# A nanobody against Streptomyces immunity protein 8

A glutamate stood out at this site on immunity protein 8 from Streptomyces. It sat between a strand and a helix, held by the starting nanobody's CDR2 through hydrogen bonds and a salt bridge. The structures were computed rather than measured, as was every judgment of whether a swap helped, hurt or preserved binding.

Target: MILPLTHERAELVEVVRIGDPAGQLGSRGLSGEVVEVWVEDEAREALGLAAELPDSAKYRCFLPGWGIRAYDIDDPGPDPLFEVAFCFQCNGARIWGRDVPEELRRQDFDAQSPAGRELLRRFRACVAS

Starting nanobody: QVQLVESGGGVVQAGGSLRLSCAASGSNLRIYAMAWYRQAPGNVRRLVAAIKSGSGSTNYEDSVRGRFTISRDNAENTVSLQMNSLKPEDTAIYYCNVQAYDLDAPRRENSWGQGTQVTVSS

Predicted starting complex, target first:
């Protein structure tokens, strides 16, 4: 999966649980509940996993359960560098951000890849008791 | 909301030592950086030392490198500044700074202590 170049500056990642997956289709941005944050090495590792996601066959659904908002920790501004919604059931992703190129905004990924399974495991760990 | 309690300031002779402490508290916080700043009369507030909560990576102002040591206790969310070989030019108000994510808000928070006076007499 190709992330925006700004991902190299990200040191803080909001982990978002998407409560209304159907509402994300055609959305202008990621919505959901922030359930955790990843900082520094943990943020870079998670973005590394996303960047390693292989291409996959397209599915026609988009029902994302998880998302991220990536921030530069040294920039106090309220806007993230970018946002991603991941549909692990549909192998689909959406990316939003002011400087995100159009060609990056809709991507497919292999959720069953080693990187896909590890990323989903990390998402699920944020809400496990 | 982050609450900060600073302690350890006071008056000391040149060449002496002091240890500053700052305890951060609040519900459902993820603290990711803690720092000490100082402000001498007529000057701007400047970074003295910073520490990242995850990696423990530190950063020091050049004039204090080798004399001051920043450390944190993750279990108590406390940052300390050990100040050795103190000089009159170290005289300032020292401020604790905490950068945290408040998951209940949710938002990033940048919080400051009230300041503690350090006076180094010759």
């Amino acid at each position: 999966m190709i992330l925006p170049l700004t991902h190299e500056r990200a040191e803080l990642v909001e982990v978002v649980r998407i409560g209304d997956p159907a509402g994300q289709l055609g959305s202008r941005g990621l919505s959901g509940e922030v359930v955790e944050v990843w900082v520094e090495d943990e943020a870079r590792e998670a973005l590394g996993l996303a960047a390693e996601l292989p291409d996959s066959a397209k599915y026609r659904c988009f029902l994302p359960g998880w998302g991220i908002r990536a921030y530069d920790i040294d920039d106090p501004g309220p806007d993230p560098l970018f946002e991603v919604a991941f549909c692990f059931q549909c192998n689909g992703a959406r990316i939003w951000g002011r400087d995100v190129p159009e060609e990056l905004r809709r991507q497919d990924f292999d959720a069953q890849s080693p990187a896909g399974r590890e990323l989903l495991r990390r998402f699920r760990a944020c809400v496990a008791s | 909301q982050v609450q900060l309690v600073e302690s350890g300031g006071g008056v000391v002779q040149a060449g002496g030592s002091l240890r500053l402490s700052c305890a951060a508290s609040g519900s459902n916080l993820r603290i990711y950086a803690m720092a000490w700043y100082r402000q001498a009369p007529g000057n701007v507030r400047r970074l003295v030392a910073a520490i990242k909560s995850g990696s423990g990576s530190t950063n020091y102002e050049d004039s204090v490198r080798g004399r001051f040591t920043i450390s944190r206790d993750n279990a108590e969310n406390t940052v300390s500044l050990q100040m050795n070989s103190l000089k009159p030019e170290d005289t300032a108000i020292y401020y604790c700074n905490v950068q945290a994510y408040d998951l209940d808000a949710p938002r990033r928070e940048n919080s400051w202590g009230q300041g503690t006076q350090v006076t180094v007499s010759s």

Numbering runs sequentially along each chain, with no antibody scheme, making that glutamate the target's Glu40.

## CDR3 and the target's strands

The first step put alanine in place of the binder's Arg108, which lay against target Leu12 and Tyr71 and hydrogen-bonded to the backbone of Asp75 and Gly77. Once alanine was introduced, predicted binding became far weaker. No reliable complex emerged, perhaps because a methyl group could not cover that surface.

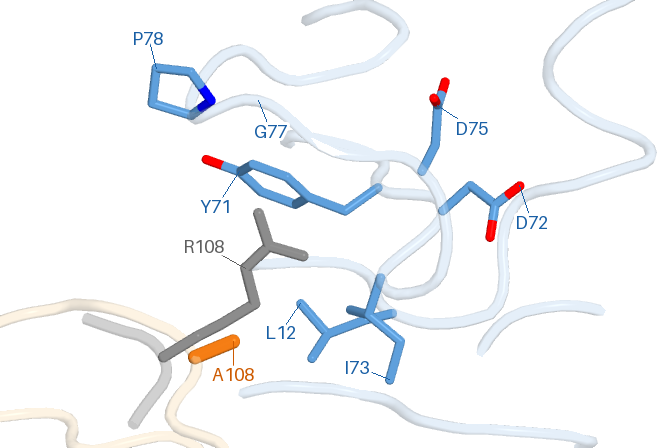
Alanine (orange) in place of Arg108 (gray), with target residues including Leu12 and Tyr71 in blue. Here and below, any dashes link polar atoms that lie close in one sampled model; the text counts only contacts that most of the models share.

Next came phenylalanine in place of the binder's Tyr101, which rested on target Glu14, Val34 and Val37 and hydrogen-bonded to Glu14. This swap was expected to weaken the complex greatly. The binder could not be placed with confidence, suggesting that the hydroxyl mattered.

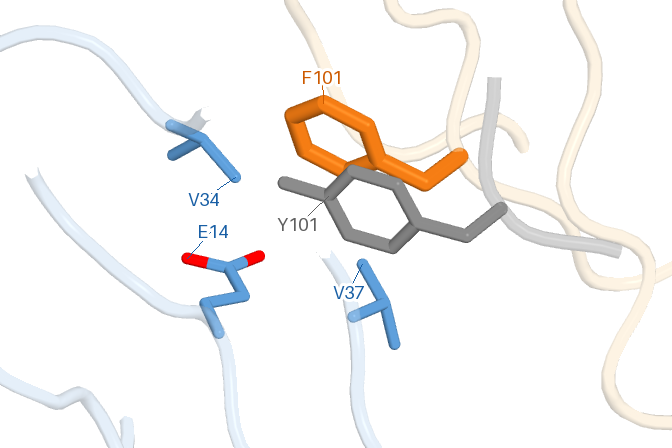
Phenylalanine in place of Tyr101, with target Glu14, Val34 and Val37.

Phenylalanine in place of the binder's Leu103, which leaned on target Glu36, appeared to improve modelled binding, and this design became the current lead. The ring reached target Val37 too, probably covering the strand more fully. Binder Arg30 gained a hydrogen bond to Val37's backbone, while Pro106 eased off target Val34.

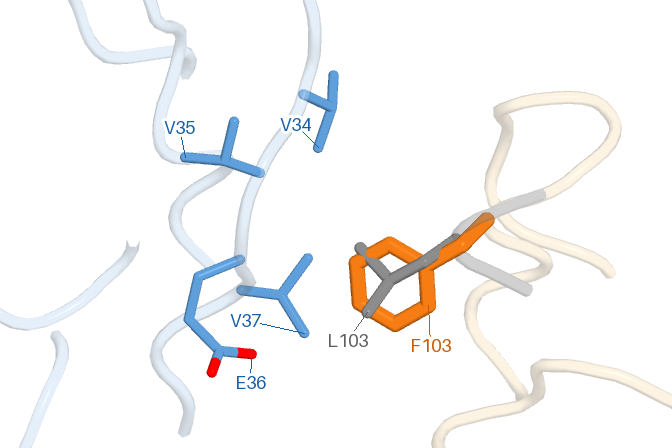
Phenylalanine in place of Leu103, with target Glu36 and Val37.

## CDR1 and its CDR3 neighbours

Lysine went in place of the binder's Arg30, which formed a salt bridge with target Glu36 and both rested on and hydrogen-bonded to Val37. With lysine introduced, the nanobody became a weaker predicted binder. The polar contacts survived, so lost packing against Val37 was the likely cost.

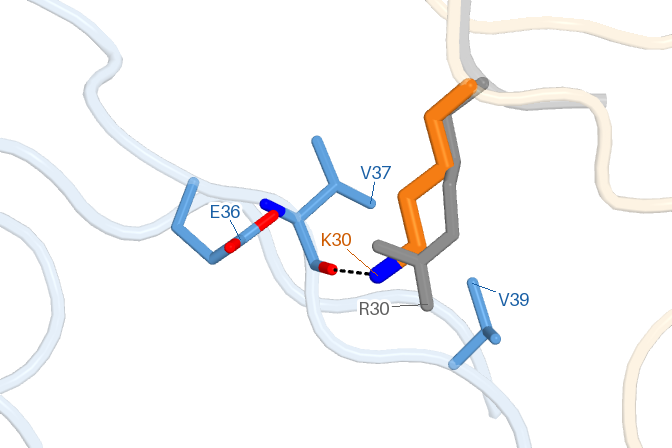
Lysine in place of Arg30, with target Glu36, Val37 and Val39.

A combined step put phenylalanine in place of the binder's Leu29, asparagine in place of both Gln99 and Asp102, and leucine in place of Phe103. Leu29 and Asp102 had no lasting contacts, Gln99 grazed target Ile73, and Phe103 covered Glu36 and Val37. The set was expected to weaken the complex severely. It gave no dependable pose, and no single swap could be blamed.

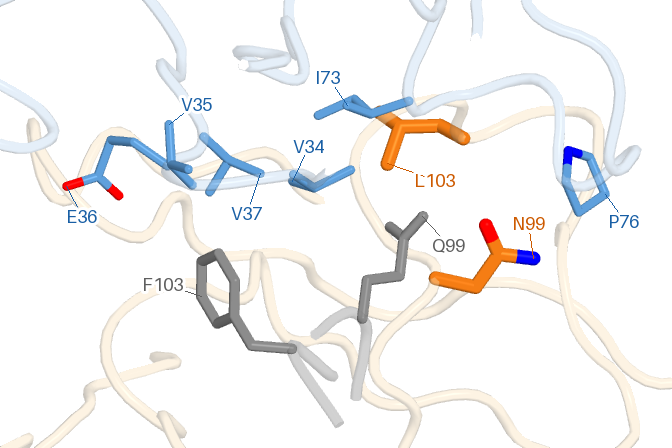
Leucine in place of Phe103 and asparagine in place of Gln99, laid onto the earlier pose, with target Glu36, Val37 and Ile73.

Valine in place of the binder's Arg108, still lying on target Leu12 and Tyr71, appeared to impair computed binding badly. There was no convincing pose. Hydrophobic character without reach seemed insufficient here.

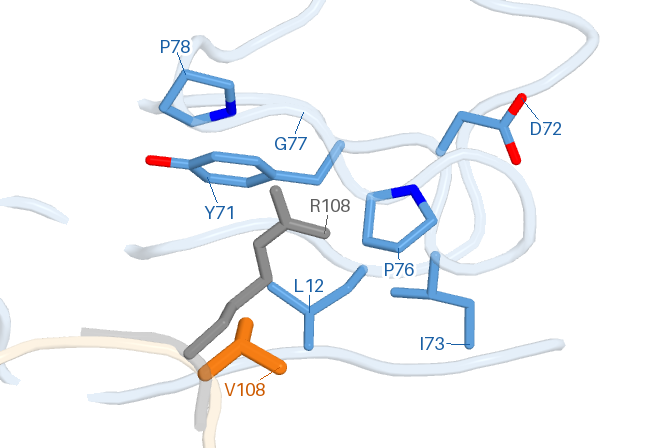
Valine in place of Arg108, with target Leu12 and Tyr71.

## Acidic partners of CDR2 and CDR3

Arginine went in place of the binder's Lys52, which paired with target Glu11 and lay against Glu40. Once it was introduced, predicted binding tightened, and this became the current lead. Arg52 kept those contacts and added a salt bridge to target Asp74 and packing on Ile73, while binder Arg108 settled against target Pro76. The longer side chain and broad guanidinium probably spanned the separated carboxylates better.

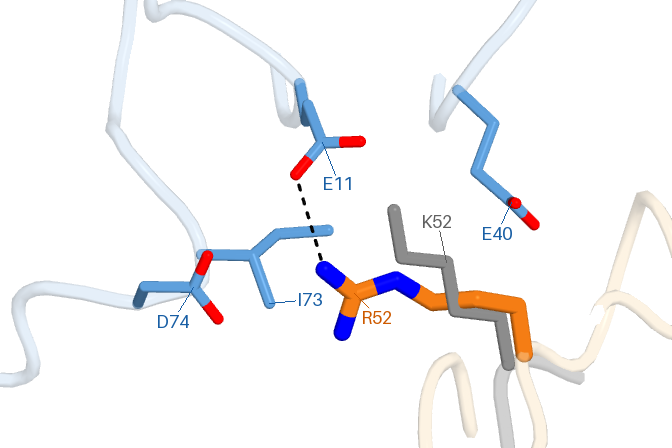
Arginine in place of Lys52, with target Glu11, Glu40, Ile73 and Asp74.

On this background, phenylalanine again went in place of Tyr101, the binder's hydrogen-bond partner for target Glu14. The swap was expected to weaken the complex. This time the pose held and the ring kept its packing, pointing more directly to the missing hydrogen bond.

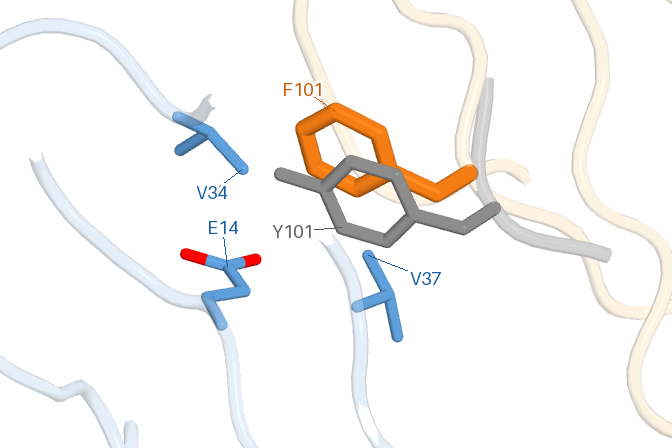
Phenylalanine in place of Tyr101, with target Glu14, Val34 and Val37.

The binder then received isoleucine in place of Arg30, serine in place of Arg52, leucine in place of Phe103 and arginine in place of Pro106. The old arginines had paired with target Glu36, Glu11 and Asp74, Phe103 had covered the strand, and Pro106 had brushed Val34. Together the swaps appeared to impair modelled binding heavily. No trustworthy pose remained, plausibly reflecting the loss of salt-bridging side chains.

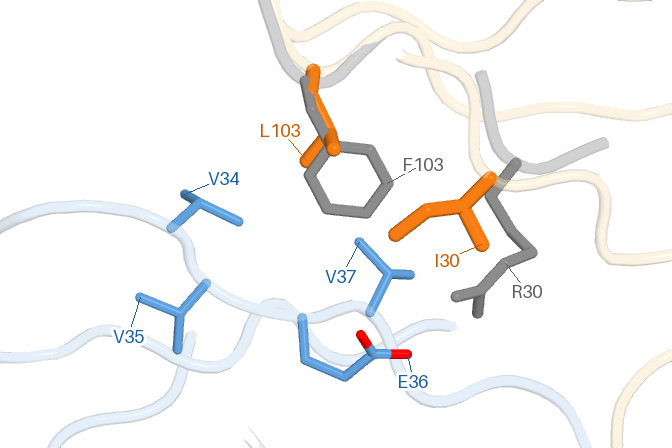
Isoleucine in place of Arg30 and leucine in place of Phe103, with target Glu36 and Val37.

Tyrosine went in place of the binder's Ser55, which hydrogen-bonded to target Glu40 through backbone and side chain. With tyrosine introduced, the nanobody became a much weaker predicted binder. The new residue lay against and hydrogen-bonded to target Asp41 instead, and was probably too bulky to sit close to Glu40.

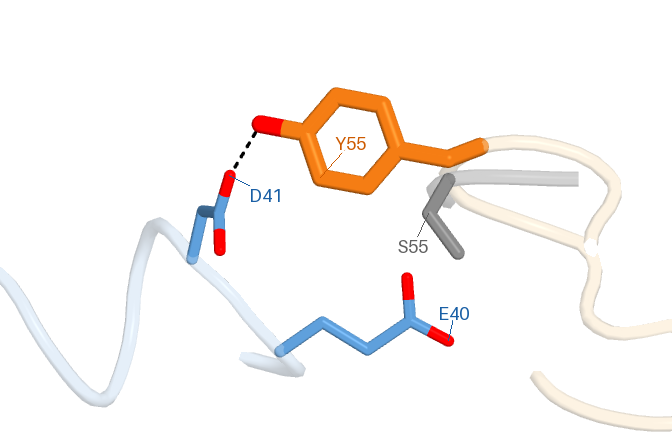
Tyrosine in place of Ser55, with target Glu40 and Asp41.

## The hydrophobic surface and its rim

Another step put histidine in place of the binder's Tyr32, glutamate in place of Phe103, alanine in place of Pro106 and asparagine in place of Arg108. Tyr32 had rested on target Leu12 and Ile73, Phe103 and Pro106 along the strand, and Arg108 on Leu12, Tyr71 and Pro76. The combination was expected to weaken the complex drastically. Without a reliable pose, lost packing and charge repulsion near target Glu36 were only guesses.

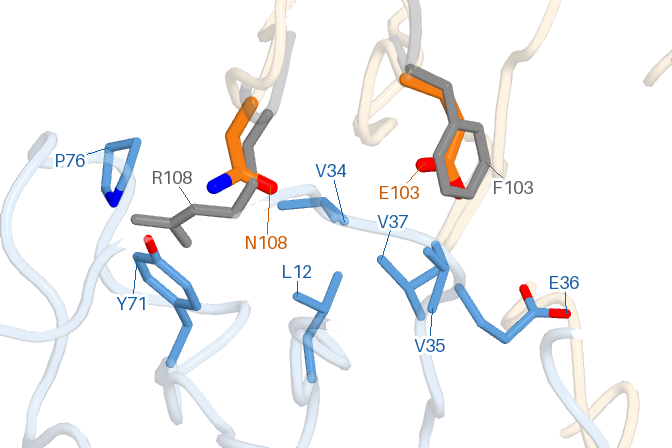
Asparagine in place of Arg108 and glutamate in place of Phe103, laid onto the earlier pose, with target Leu12, Glu36 and Tyr71.

Isoleucine in place of the binder's Phe103, which covered target Glu36 and Val37, appeared to impair computed binding. Isoleucine touched both residues, but among other shifts, binder Arg30 lost its hydrogen bond to Val37 and Arg52 left target Ile73. The flat ring may have seated the whole binder better.

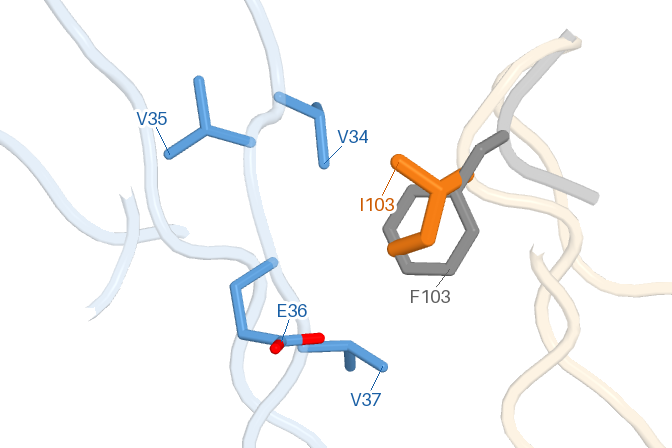
Isoleucine in place of Phe103, with target Glu36 and Val37.

The binder next took lysine in place of Arg30, arginine in place of Gly54, asparagine in place of Gln99 and phenylalanine in place of Arg108. On the target, Arg30 had held Glu36 and Val37, Gly54's backbone had bonded to Glu40, Gln99 had grazed Ile73, and Arg108 had spanned Leu12, Tyr71 and the Pro76 loop. Once these were introduced, predicted binding tightened, and all four were carried into the current lead.

Arg54 kept the backbone bond, lay along target Val39 to Glu42, and formed salt bridges with the helix residues Asp41 and Glu42. Phe108 gave up arginine's hydrogen bonds but covered target Leu12, Glu14, Tyr71 and Pro76. Lys30 kept only the polar contacts, and Asn99 made no persistent contact. Since Lys30 alone had hurt, Arg54 or Phe108 probably supplied the gain, though neither was tested separately.

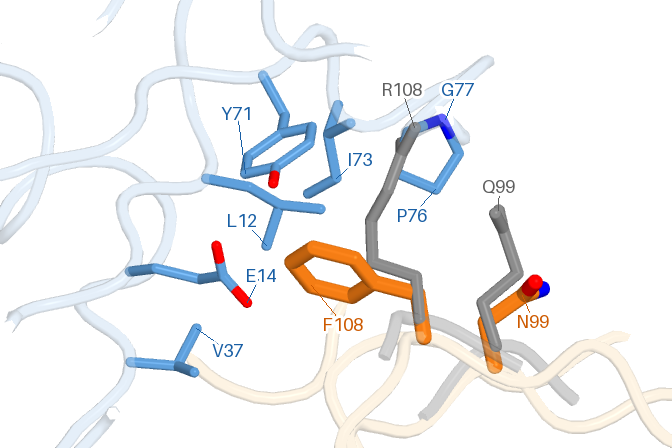
Phenylalanine in place of Arg108 and asparagine in place of Gln99, with target Leu12, Glu14, Tyr71, Ile73 and Pro76.

## CDR2 around Glu40

Histidine went in place of the binder's Lys30, methionine in place of Tyr32, lysine in place of Arg52 and tyrosine in place of Ser55. Their target partners had included, respectively, Glu36, Leu12, Asp74 and Glu40. These swaps were expected to weaken the complex greatly. No credible pose emerged. Tyr55 had already hurt alone, but the others may have contributed.

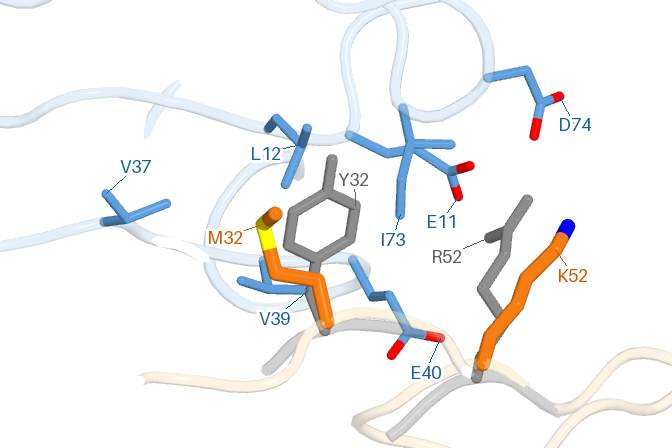
Methionine in place of Tyr32 and lysine in place of Arg52, laid onto the earlier pose, with target Glu11, Leu12, Ile73 and Asp74.

Serine in place of the binder's Arg52, which bridged target Glu11 and Asp74, appeared to impair modelled binding severely. Serine managed only a hydrogen bond to target Glu40. Binder Arg54 lost its hold on that glutamate and Tyr32 left target Ile73, suggesting that Arg52 also steadied its neighbours.

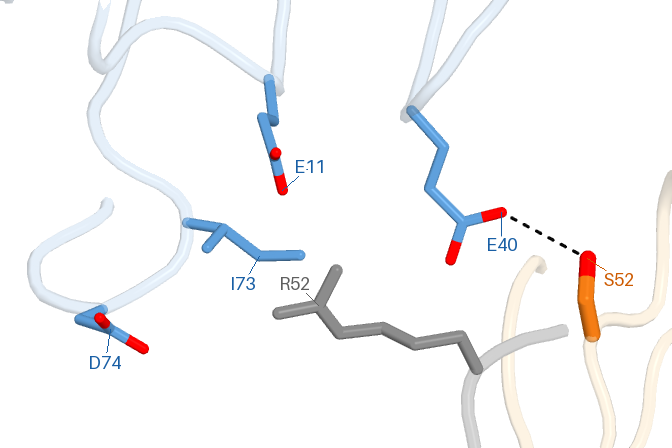
Serine in place of Arg52, with target Glu11, Glu40, Ile73 and Asp74.

Tyrosine was then tried in place of the same bridging Arg52. Once it was introduced, predicted binding became far weaker. The ring merely skimmed target Glu40, and the same neighbouring contacts disappeared. Bulk apparently could not replace positive charge.

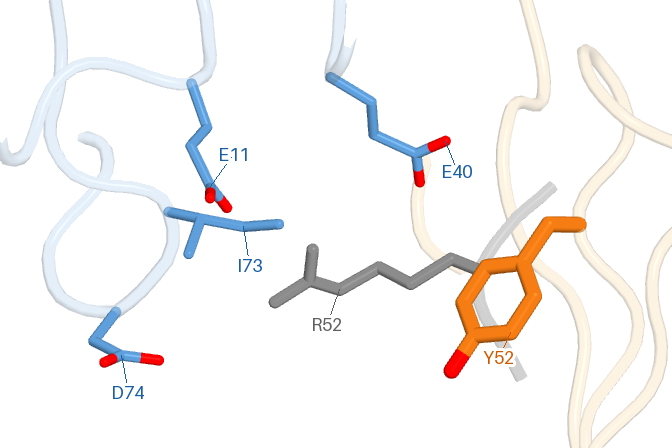
Tyrosine in place of Arg52, with target Glu11, Glu40, Ile73 and Asp74.

Glycine in place of the binder's Ser53, which hardly reached target Glu40, was expected to weaken the complex greatly. Glycine touched just as little, so direct contacts did not explain the drop. Binder Arg54 lost its hold on Glu40 and its packing on Asp41, perhaps because the loop became more flexible.

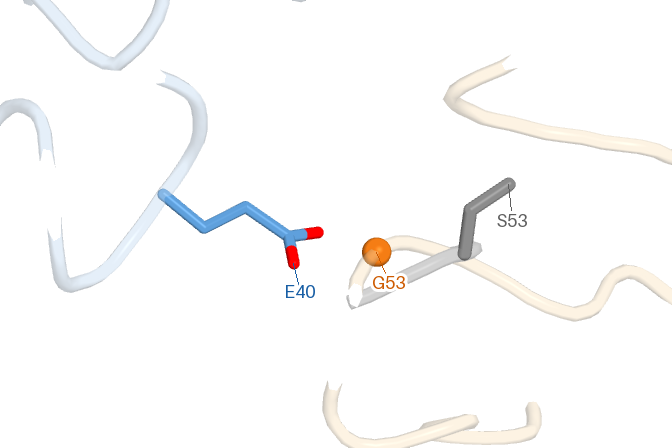
Glycine in place of Ser53, with target Glu40.

## The whole interface

The best design carried Lys30, Arg52, Arg54, Asn99, Phe103 and Phe108. It had a confidently modelled interface and was predicted to bind far better than the start.

Final nanobody: QVQLVESGGGVVQAGGSLRLSCAASGSNLKIYAMAWYRQAPGNVRRLVAAIRSRSGSTNYEDSVRGRFTISRDNAENTVSLQMNSLKPEDTAIYYCNVNAYDFDAPRFENSWGQGTQVTVSS

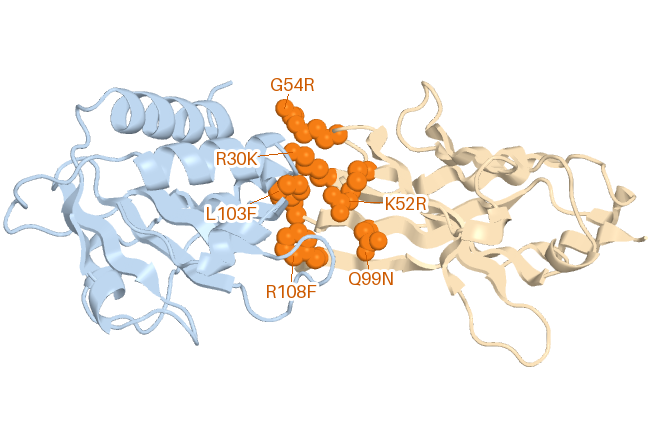
The final complex, with the target pale blue, the binder pale orange and side chains that differ from the start as orange spheres.

The predictions favored a binder that met this target's acids with long, positive side chains: Arg52 between Glu11 and Asp74, probably Arg54 beside Asp41 and Glu42, and a basic residue at 30 facing Glu36, where arginine beat lysine in isolation. They also favored keeping the binder's Ser53 and Ser55 around target Glu40.

Over the strands, the preferred binder residues were aromatic: Phe103 on target Glu36 and Val37, Tyr101 with its hydroxyl on Glu14, and perhaps Tyr32, never changed alone, on Leu12 and Ile73. Position 108 seemed to need the reach of arginine or phenylalanine to cover target Leu12 and Tyr71. In the binder, the predictions argued against short side chains at 108, neutral ones at 52, aliphatic ones at 103, phenylalanine at 101, glycine at 53 and a bulky ring at 55.